Side-chain variants of a minibinder against an AsnC-type protein

An exposed β-strand edge beside a helix poses a mixed chemical problem: a partner must satisfy backbone hydrogen bonds, cover nonpolar side chains and accommodate the charges around them. Such a site lies on the HTH asnC-type domain-containing protein from Acidipropionibacterium, the target of the 74-residue minibinder described here. All structures and changes in binding are computational predictions, and none is an experimental observation.

Target sequence: MARGEGLDSADRRLLAALAADGRAKLSALAQTTGMCVSTVQNRVRKLEEAGVIAGYRALVDPAAVGRPISAFVEIYAEPDDEDGVPEILEGIEEVTACWSVAGEATHLVKISVADAQALDHVLSRIRAAVRTRTRITMVLRTHFERSAAATTPDQ

Starting binder sequence: GPPVITIIYLDGLTAEDLTPRERAFVAMIIVMAQDEGNDVTITISRYSEDEVRIEAEITDGGRKVQEFNIVLER

Backbone model:
Amino acid sequence: MARGEGLDSADRRLLAALAADGRAKLSALAQTTGMCVSTVQNRVRKLEEAGVIAGYRALVDPAAVGRPISAFVEIYAEPDDEDGVPEILEGIEEVTACWSVAGEATHLVKISVADAQALDHVLSRIRAAVRTRTRITMVLRTHFERSAAATTPDQ
Amino acid sequence: GPPVITIIYLDGLTAEDLTPRERAFVAMIIVMAQDEGNDVTITISRYSEDEVRIEAEITDGGRKVQEFNIVLER
């Protein structure tokens, strides 16, 4: 990376502000951080170009779009198949996250669906694609989810 | 032999006590097992005063192929 690739405290404040409100105007960010608007604009652009800001997305309530059921799916892929799982699952719309994990399971996947029939269809597609054992655990309640930028360790 | 379906009701629950939504999830699990000719064990219990837990294990010759941990509010 080019010189200046570490994050200073001003960058961390901008990231925290944007993590809390991705629609924050440059003028509001400037006021909050004590920087002029042009400085904020340049810093945000550099964070975007460096990939520190990975993107902007609306946070959509799955229930509002007819997918109130969330579940985690543990996948137990065979060693030969393990590396291909994320690419296959990326094509399934109901799959909203995929991680490689340590332990007996090889991957942890998050899905959102409308009902039991939709769950059946998604699980069948996952099993057809990866042909492995799975374990499904429904999310009862989401107490909170937050971006890592909101709680950046200083030391 | 034919696939075995086992449903275990705990905590005073019976088949007649299941809500339509609970029945839909049980049916889904049974269909998933039947589509592949697998055995299934489903355990239905109270998770809380107002919630029912559906746990299931689908096996192919004793090997686990799918497991479910579902909780539904009544």

In the starting model, the binder's fourth strand pairs with the target strand at T134, I136 and M138, while its first helix lies against the target helix bearing A116, L119, D120, L123 and R127. Each round mutates the current lead, the best binder so far, beginning with the starting design.

Round 1 introduces K64W on the fourth strand, where the lysine only grazes target R133. Predicted affinity increases, and the variant becomes the current lead. The tryptophan rests against target Y76, R133 and T134. Its broad indole ring probably covers a surface that the flexible lysine leaves open, and removing a positive charge beside an arginine may also help.

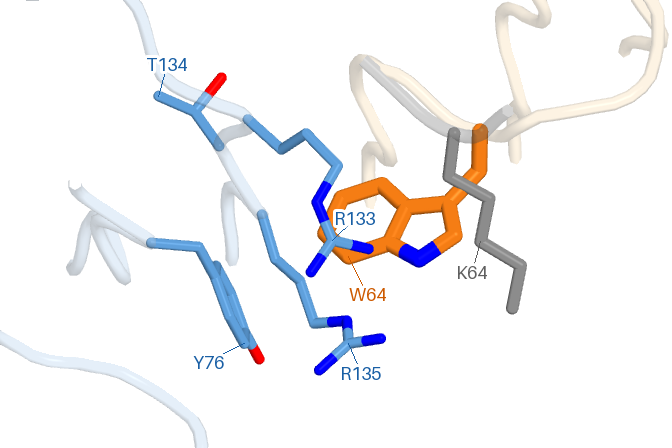
K64W beside target Y76, R133, T134 and R135, with the old side chain in gray, the new one in orange and target residues in blue. Here and below, any dashes link polar atoms that lie close in one sampled model; some don't hold up in repeat predictions, and the text doesn't count them.

Round 2 combines Q66R and E67D on the same strand. Binder Q66 lies against target R127 and hydrogen-bonds to T134, while binder E67 pairs through its backbone with target T134 and I136 and forms a salt bridge with R135. The predicted effect is strongly negative, and neither mutation is kept. The variant cannot be placed reliably on the target. Repulsion between arginines and the shorter reach of aspartate are both plausible causes.

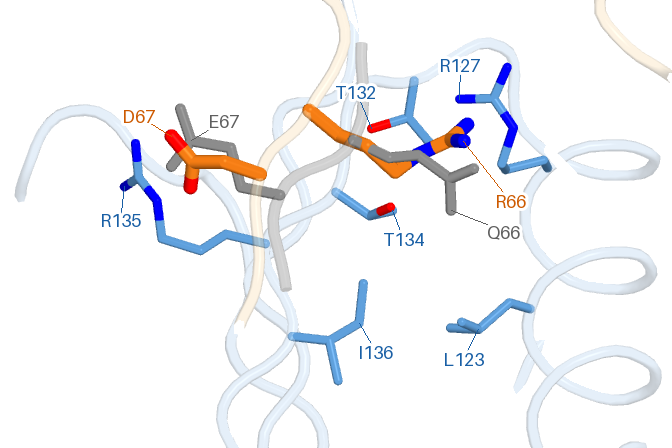
Q66R and E67D, laid onto the earlier design's pose, near target R127, T134, R135 and I136.

Round 3 pairs Y47G, on the second strand, with Q66W. The tyrosine contacts target L140, and the glutamine meets target R127 and T134. This variant is predicted to bind far worse and is set aside. Its binding geometry is uncertain. Glycine removes a packing side chain and may loosen the strand, while tryptophan puts bulk in place of a hydrogen-bonding amide; either could be responsible.

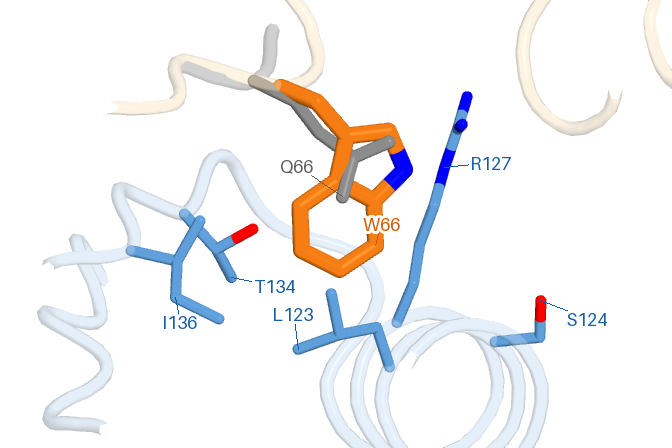
Q66W among target L123, S124, R127, T134 and I136.

Round 4 makes V71E late in the fourth strand, where the valine touches target L140. Predicted affinity decreases sharply, so valine stays. No dependable arrangement of the complex emerges, but a carboxylate next to leucine would likely lose hydration without gaining a polar partner.

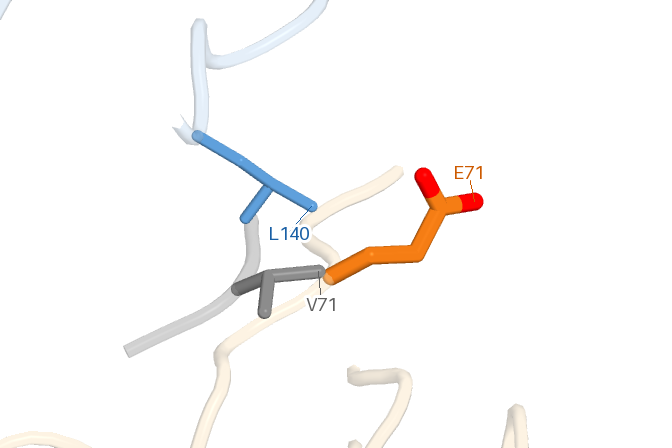
V71E next to target L140.

Round 5 tests W64D, replacing the ring that covers target Y76, R133 and T134. The predicted effect is negative and large, and tryptophan is retained. The model does not settle on a bound position. Aspartate might seem a natural partner for target R133, but the possibility of an ion pair apparently cannot replace broad packing.

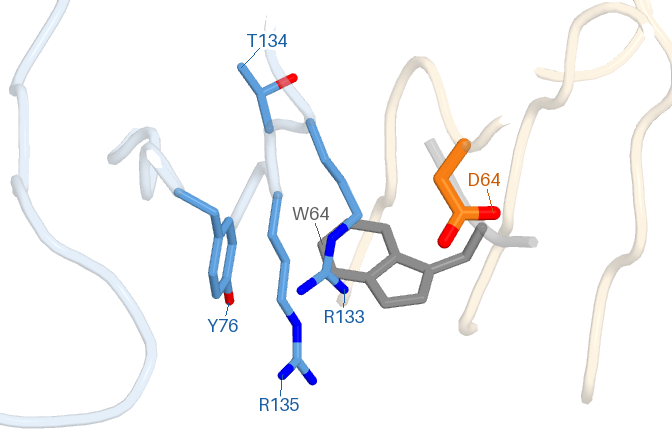
W64D with target Y76, R133, T134 and R135.

Round 6 places F25M in the first helix, where phenylalanine sits against target I69, A116 and M138. The variant is predicted to bind worse and is dropped. Methionine reaches only A116 of that group. Although binder M32 gains contact with target D120 and binder Q66 a hydrogen bond to target R127, these seem not to compensate for poorer coverage of the nonpolar patch.

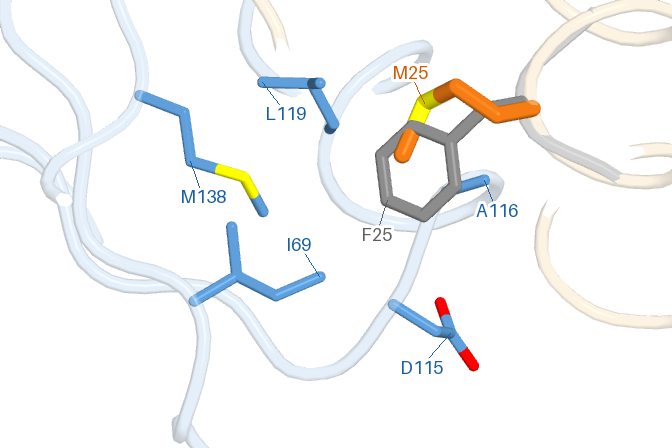
F25M near target I69, A116, L119 and M138.

Round 7 examines E67N. The glutamate pairs with the backbone of target T134 and I136, and its side chain runs along R135 to form a salt bridge. Predicted affinity decreases greatly, leaving the current lead unchanged. The new contacts cannot be assigned with confidence. Asparagine is neutral, shorter and less suited to a β-strand, so both the ion pair and the strand pairing may suffer.

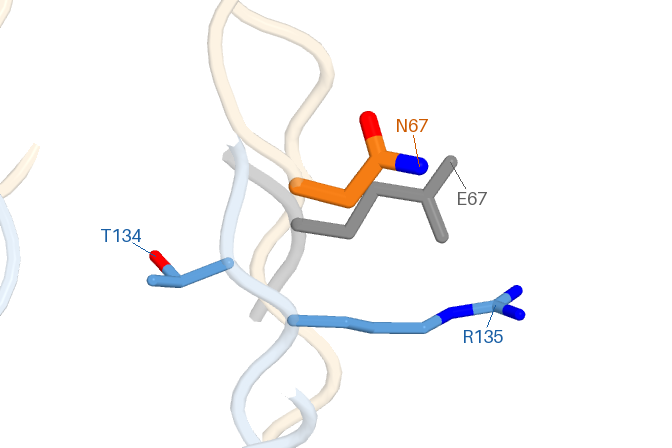
E67N opposite target T134 and R135.

Round 8 brings together F25Y and D35R in the first helix. The phenylalanine contacts target I69, A116 and M138, whereas the aspartate has no consistent partner. The predicted effect is positive, and both mutations enter the current lead. Tyrosine keeps target A116 and M138, though not I69. The arginine forms a salt bridge with target D120 and a hydrogen bond to S124, and binder M32 also comes against D120. Replacing an acid with a base near this carboxylate is a likely contributor, but neither mutation is tested alone.

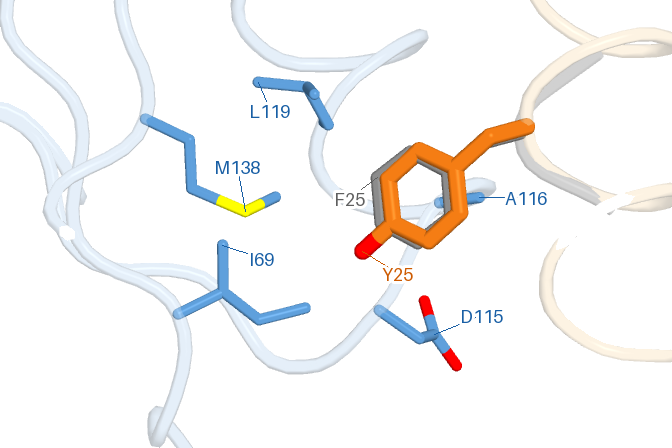
F25Y near target I69, A116, L119 and M138.

Round 9 substitutes one aromatic residue for another with W64Y. In the current lead, the tryptophan spans target Y76, R133, T134 and R135. Predicted affinity decreases, and the mutation is not kept. Tyrosine contacts only R133, which suggests that its smaller ring cannot bridge the patch. Binder R63 is no longer close to the like charge of target R133, but any relief appears insufficient.

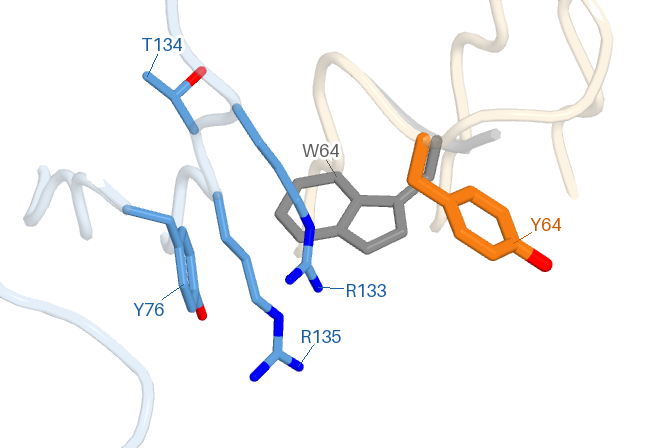
W64Y beside target Y76, R133, T134 and R135.

Round 10 combines E36S, at a helix glutamate that forms a salt bridge with target R127, and W64V, at the tryptophan spanning target Y76 and R133 through R135. The pair is predicted to bind much worse and is discarded. Serine finds no lasting contact, and valine scarcely reaches R133. Losing an ion pair and a broad packing surface together probably outweighs a new salt bridge between binder E67 and target R133.

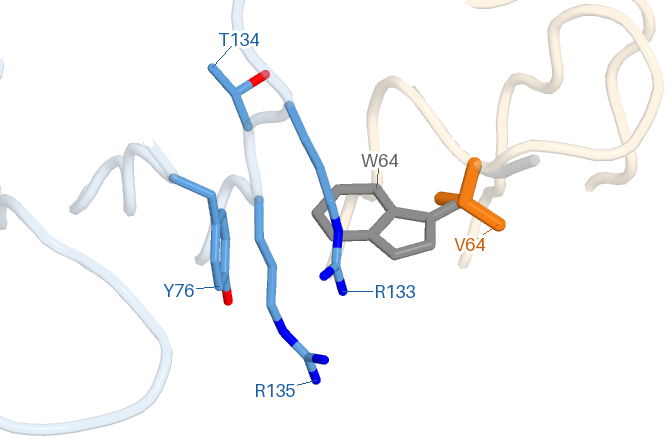
W64V with target Y76, R133, T134 and R135.

Round 11 applies Y25I and I70L. Both original residues touch target M138, from the helix and fourth strand respectively, and the tyrosine also meets target A116. The predicted effect is strongly negative, so both stay as they were. Leucine preserves the M138 contact, but the new isoleucine reaches only A116, and binder M32 parts from target D120. As with F25M, loss of the ring may matter, although the altered branching at binder position 70 could contribute.

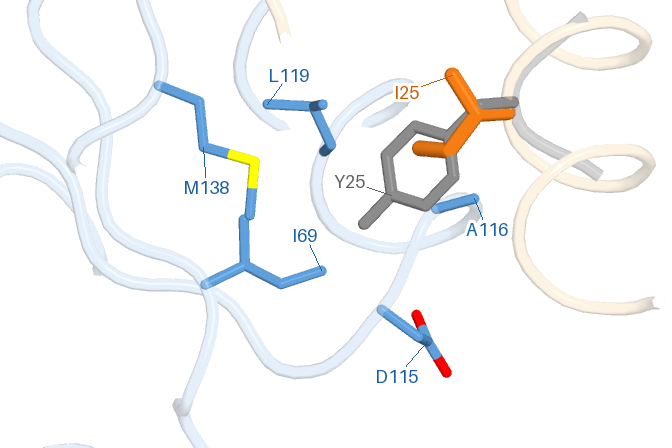
Y25I near target I69, A116, L119 and M138.

Round 12 tests E36Y on its own, at the glutamate paired with target R127. The variant is predicted to bind worse, and glutamate remains. Tyrosine lies against R127 without a salt bridge, and binder Q66 loses its packing on that arginine. A complementary charge thus seems more useful here than an aromatic face.

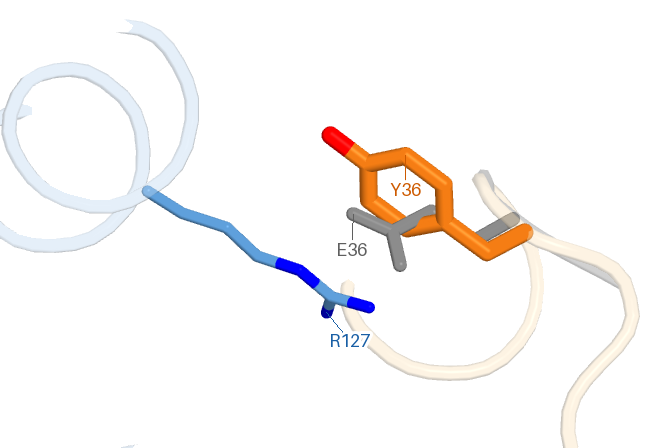
E36Y next to target R127.

Round 13 joins A24L in the helix with F68Y in the fourth strand. The alanine lightly brushes target A116, and the phenylalanine nestles against target L123 and I136. Predicted affinity decreases steeply, and neither change is carried forward. With no trustworthy model of the complex, the cause is open: leucine may crowd the helices, or the tyrosine hydroxyl may lack a partner in nonpolar surroundings.

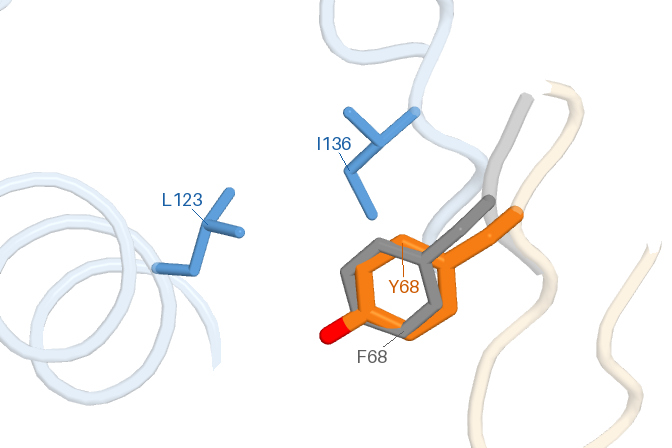
F68Y with target L123 and I136.

Round 14 combines W64V and Q66R. The tryptophan covers target Y76 and R133 through R135, while the glutamine contacts target R127 and hydrogen-bonds to T134. This variant is predicted to bind far worse, and the current lead stands. Valine makes only marginal contact with R133. The new arginine lies on target R127 and I136, but lacks the hydrogen bond and brings like charges together. These costs presumably exceed the gains as binder E36 packs against target R127 and binder E67 pairs with target R133.

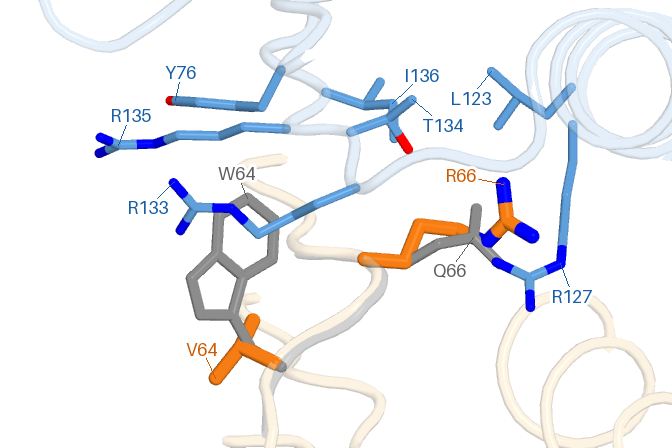
W64V and Q66R among target Y76, R127, R133, T134 and I136.

Round 15 makes F68G, removing the side chain that contacts target L123 and I136. The predicted effect is strongly negative, and phenylalanine is retained. The binder's placement becomes uncertain. The ring probably fills nonpolar space between the target's helix and strand, and glycine would both vacate that space and make the pairing strand more flexible.

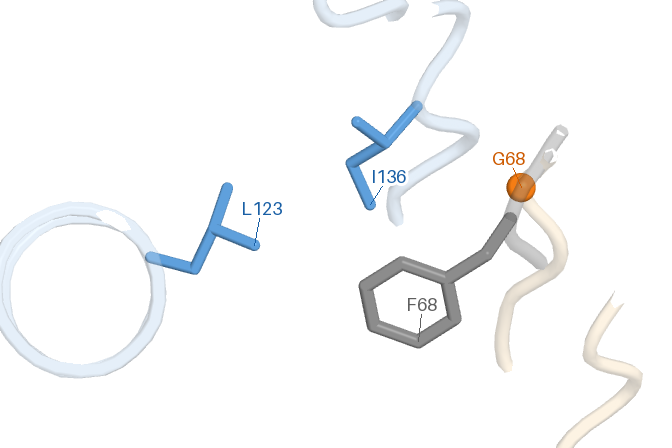
F68G, laid onto the earlier design's pose, with target L123 and I136.

Round 16 introduces V31R and M32Q in the first helix. The valine has no persistent target contact, and the methionine rests on target D120 and L123. Predicted affinity increases, and both mutations join the current lead. The arginine forms a salt bridge with D120, while the glutamine hydrogen-bonds to the side chain and backbone of D120 and to target S124. Binder Q66 also gains packing against target T134 and I136. Polar partners appear to suit this part of the target helix, although the two contributions cannot be separated.

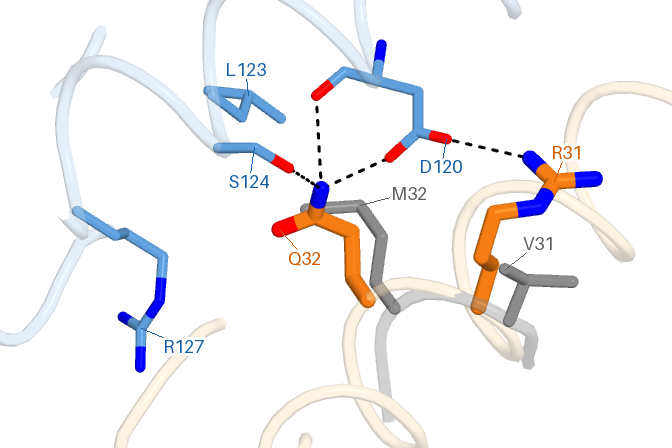
V31R and M32Q facing target D120, L123, S124 and R127.

Round 17 applies W64V and Q66R to this new background. The tryptophan still covers target Y76 and R133 through R135, and the glutamine touches target R127, T134 and I136, with a hydrogen bond to T134. The predicted effect is negative, though smaller than in round 14, and the pair is rejected. Valine again only skims R133, and arginine contacts I136 and the like-charged R127. Binder V65 also loses a backbone hydrogen bond to target R127. Lost packing and repulsion remain the likely causes, but the contacts do not explain the milder penalty.

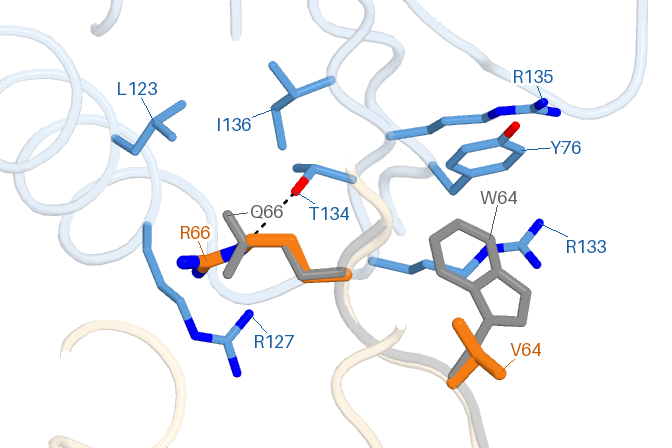
W64V and Q66R with target Y76, R127, R133, T134 and I136.

Round 18 pairs R46Y on the second strand with R63K on the fourth. Binder R46 makes no regular contact with the target, and binder R63 sits near the positive charge of target R133. Predicted affinity is essentially unchanged, so the current lead is kept. Neither new residue engages the target consistently. The proximity of the two arginines may therefore cost little, unless the mutations offset each other.

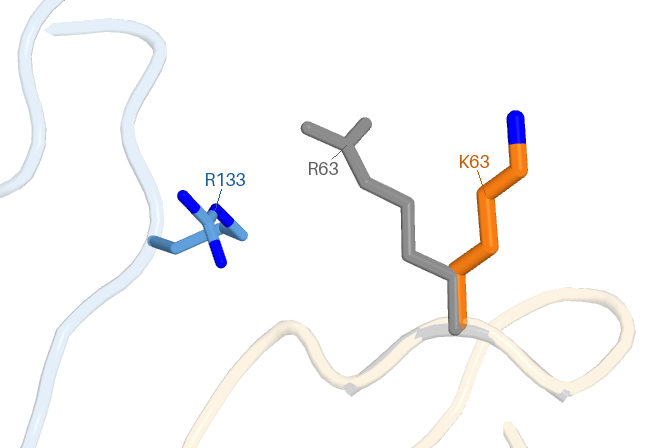
R63K near target R133.

The best design overall is the variant from round 16, which carries F25Y, V31R, M32Q, D35R and K64W. It is predicted to bind far better than the starting design, and its interface is modelled with confidence.

Final binder sequence: GPPVITIIYLDGLTAEDLTPRERAYVAMIIRQAQREGNDVTITISRYSEDEVRIEAEITDGGRWVQEFNIVLER

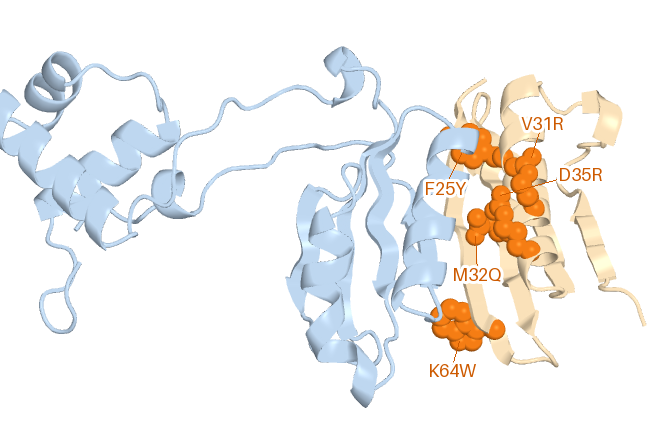
The final complex, with the target in pale blue, the binder in pale orange and side chains that differ from the start as orange spheres.

Against this target, the predictions favor a binder strand whose positions 65, 67 and 69 pair with the backbone of target T134, I136 and M138. Along that strand they favor tryptophan at 64 to span the patch around target Y76 and R133, glutamate at 67 to reach target R135, phenylalanine at 68 against target L123 and I136, and a nonpolar residue at 71 beside target L140. Binder Q66 supplies a neutral hydrogen-bonding group, although it is only ever varied alongside other positions. Binder Y47, I70 and L72 complete the packing around target M138 and L140.

On the binder helix, the predictions favor an aromatic ring at 25, an acid at 36 for target R127, and a polar group of arginines at 31 and 35 with glutamine at 32 around target D120 and S124. They disfavor smaller side chains at binder positions 64 and 68, a charge beside target L140, loss of the salt bridges to target R127 and R135, and, less certainly, an arginine at binder position 66 facing target R127.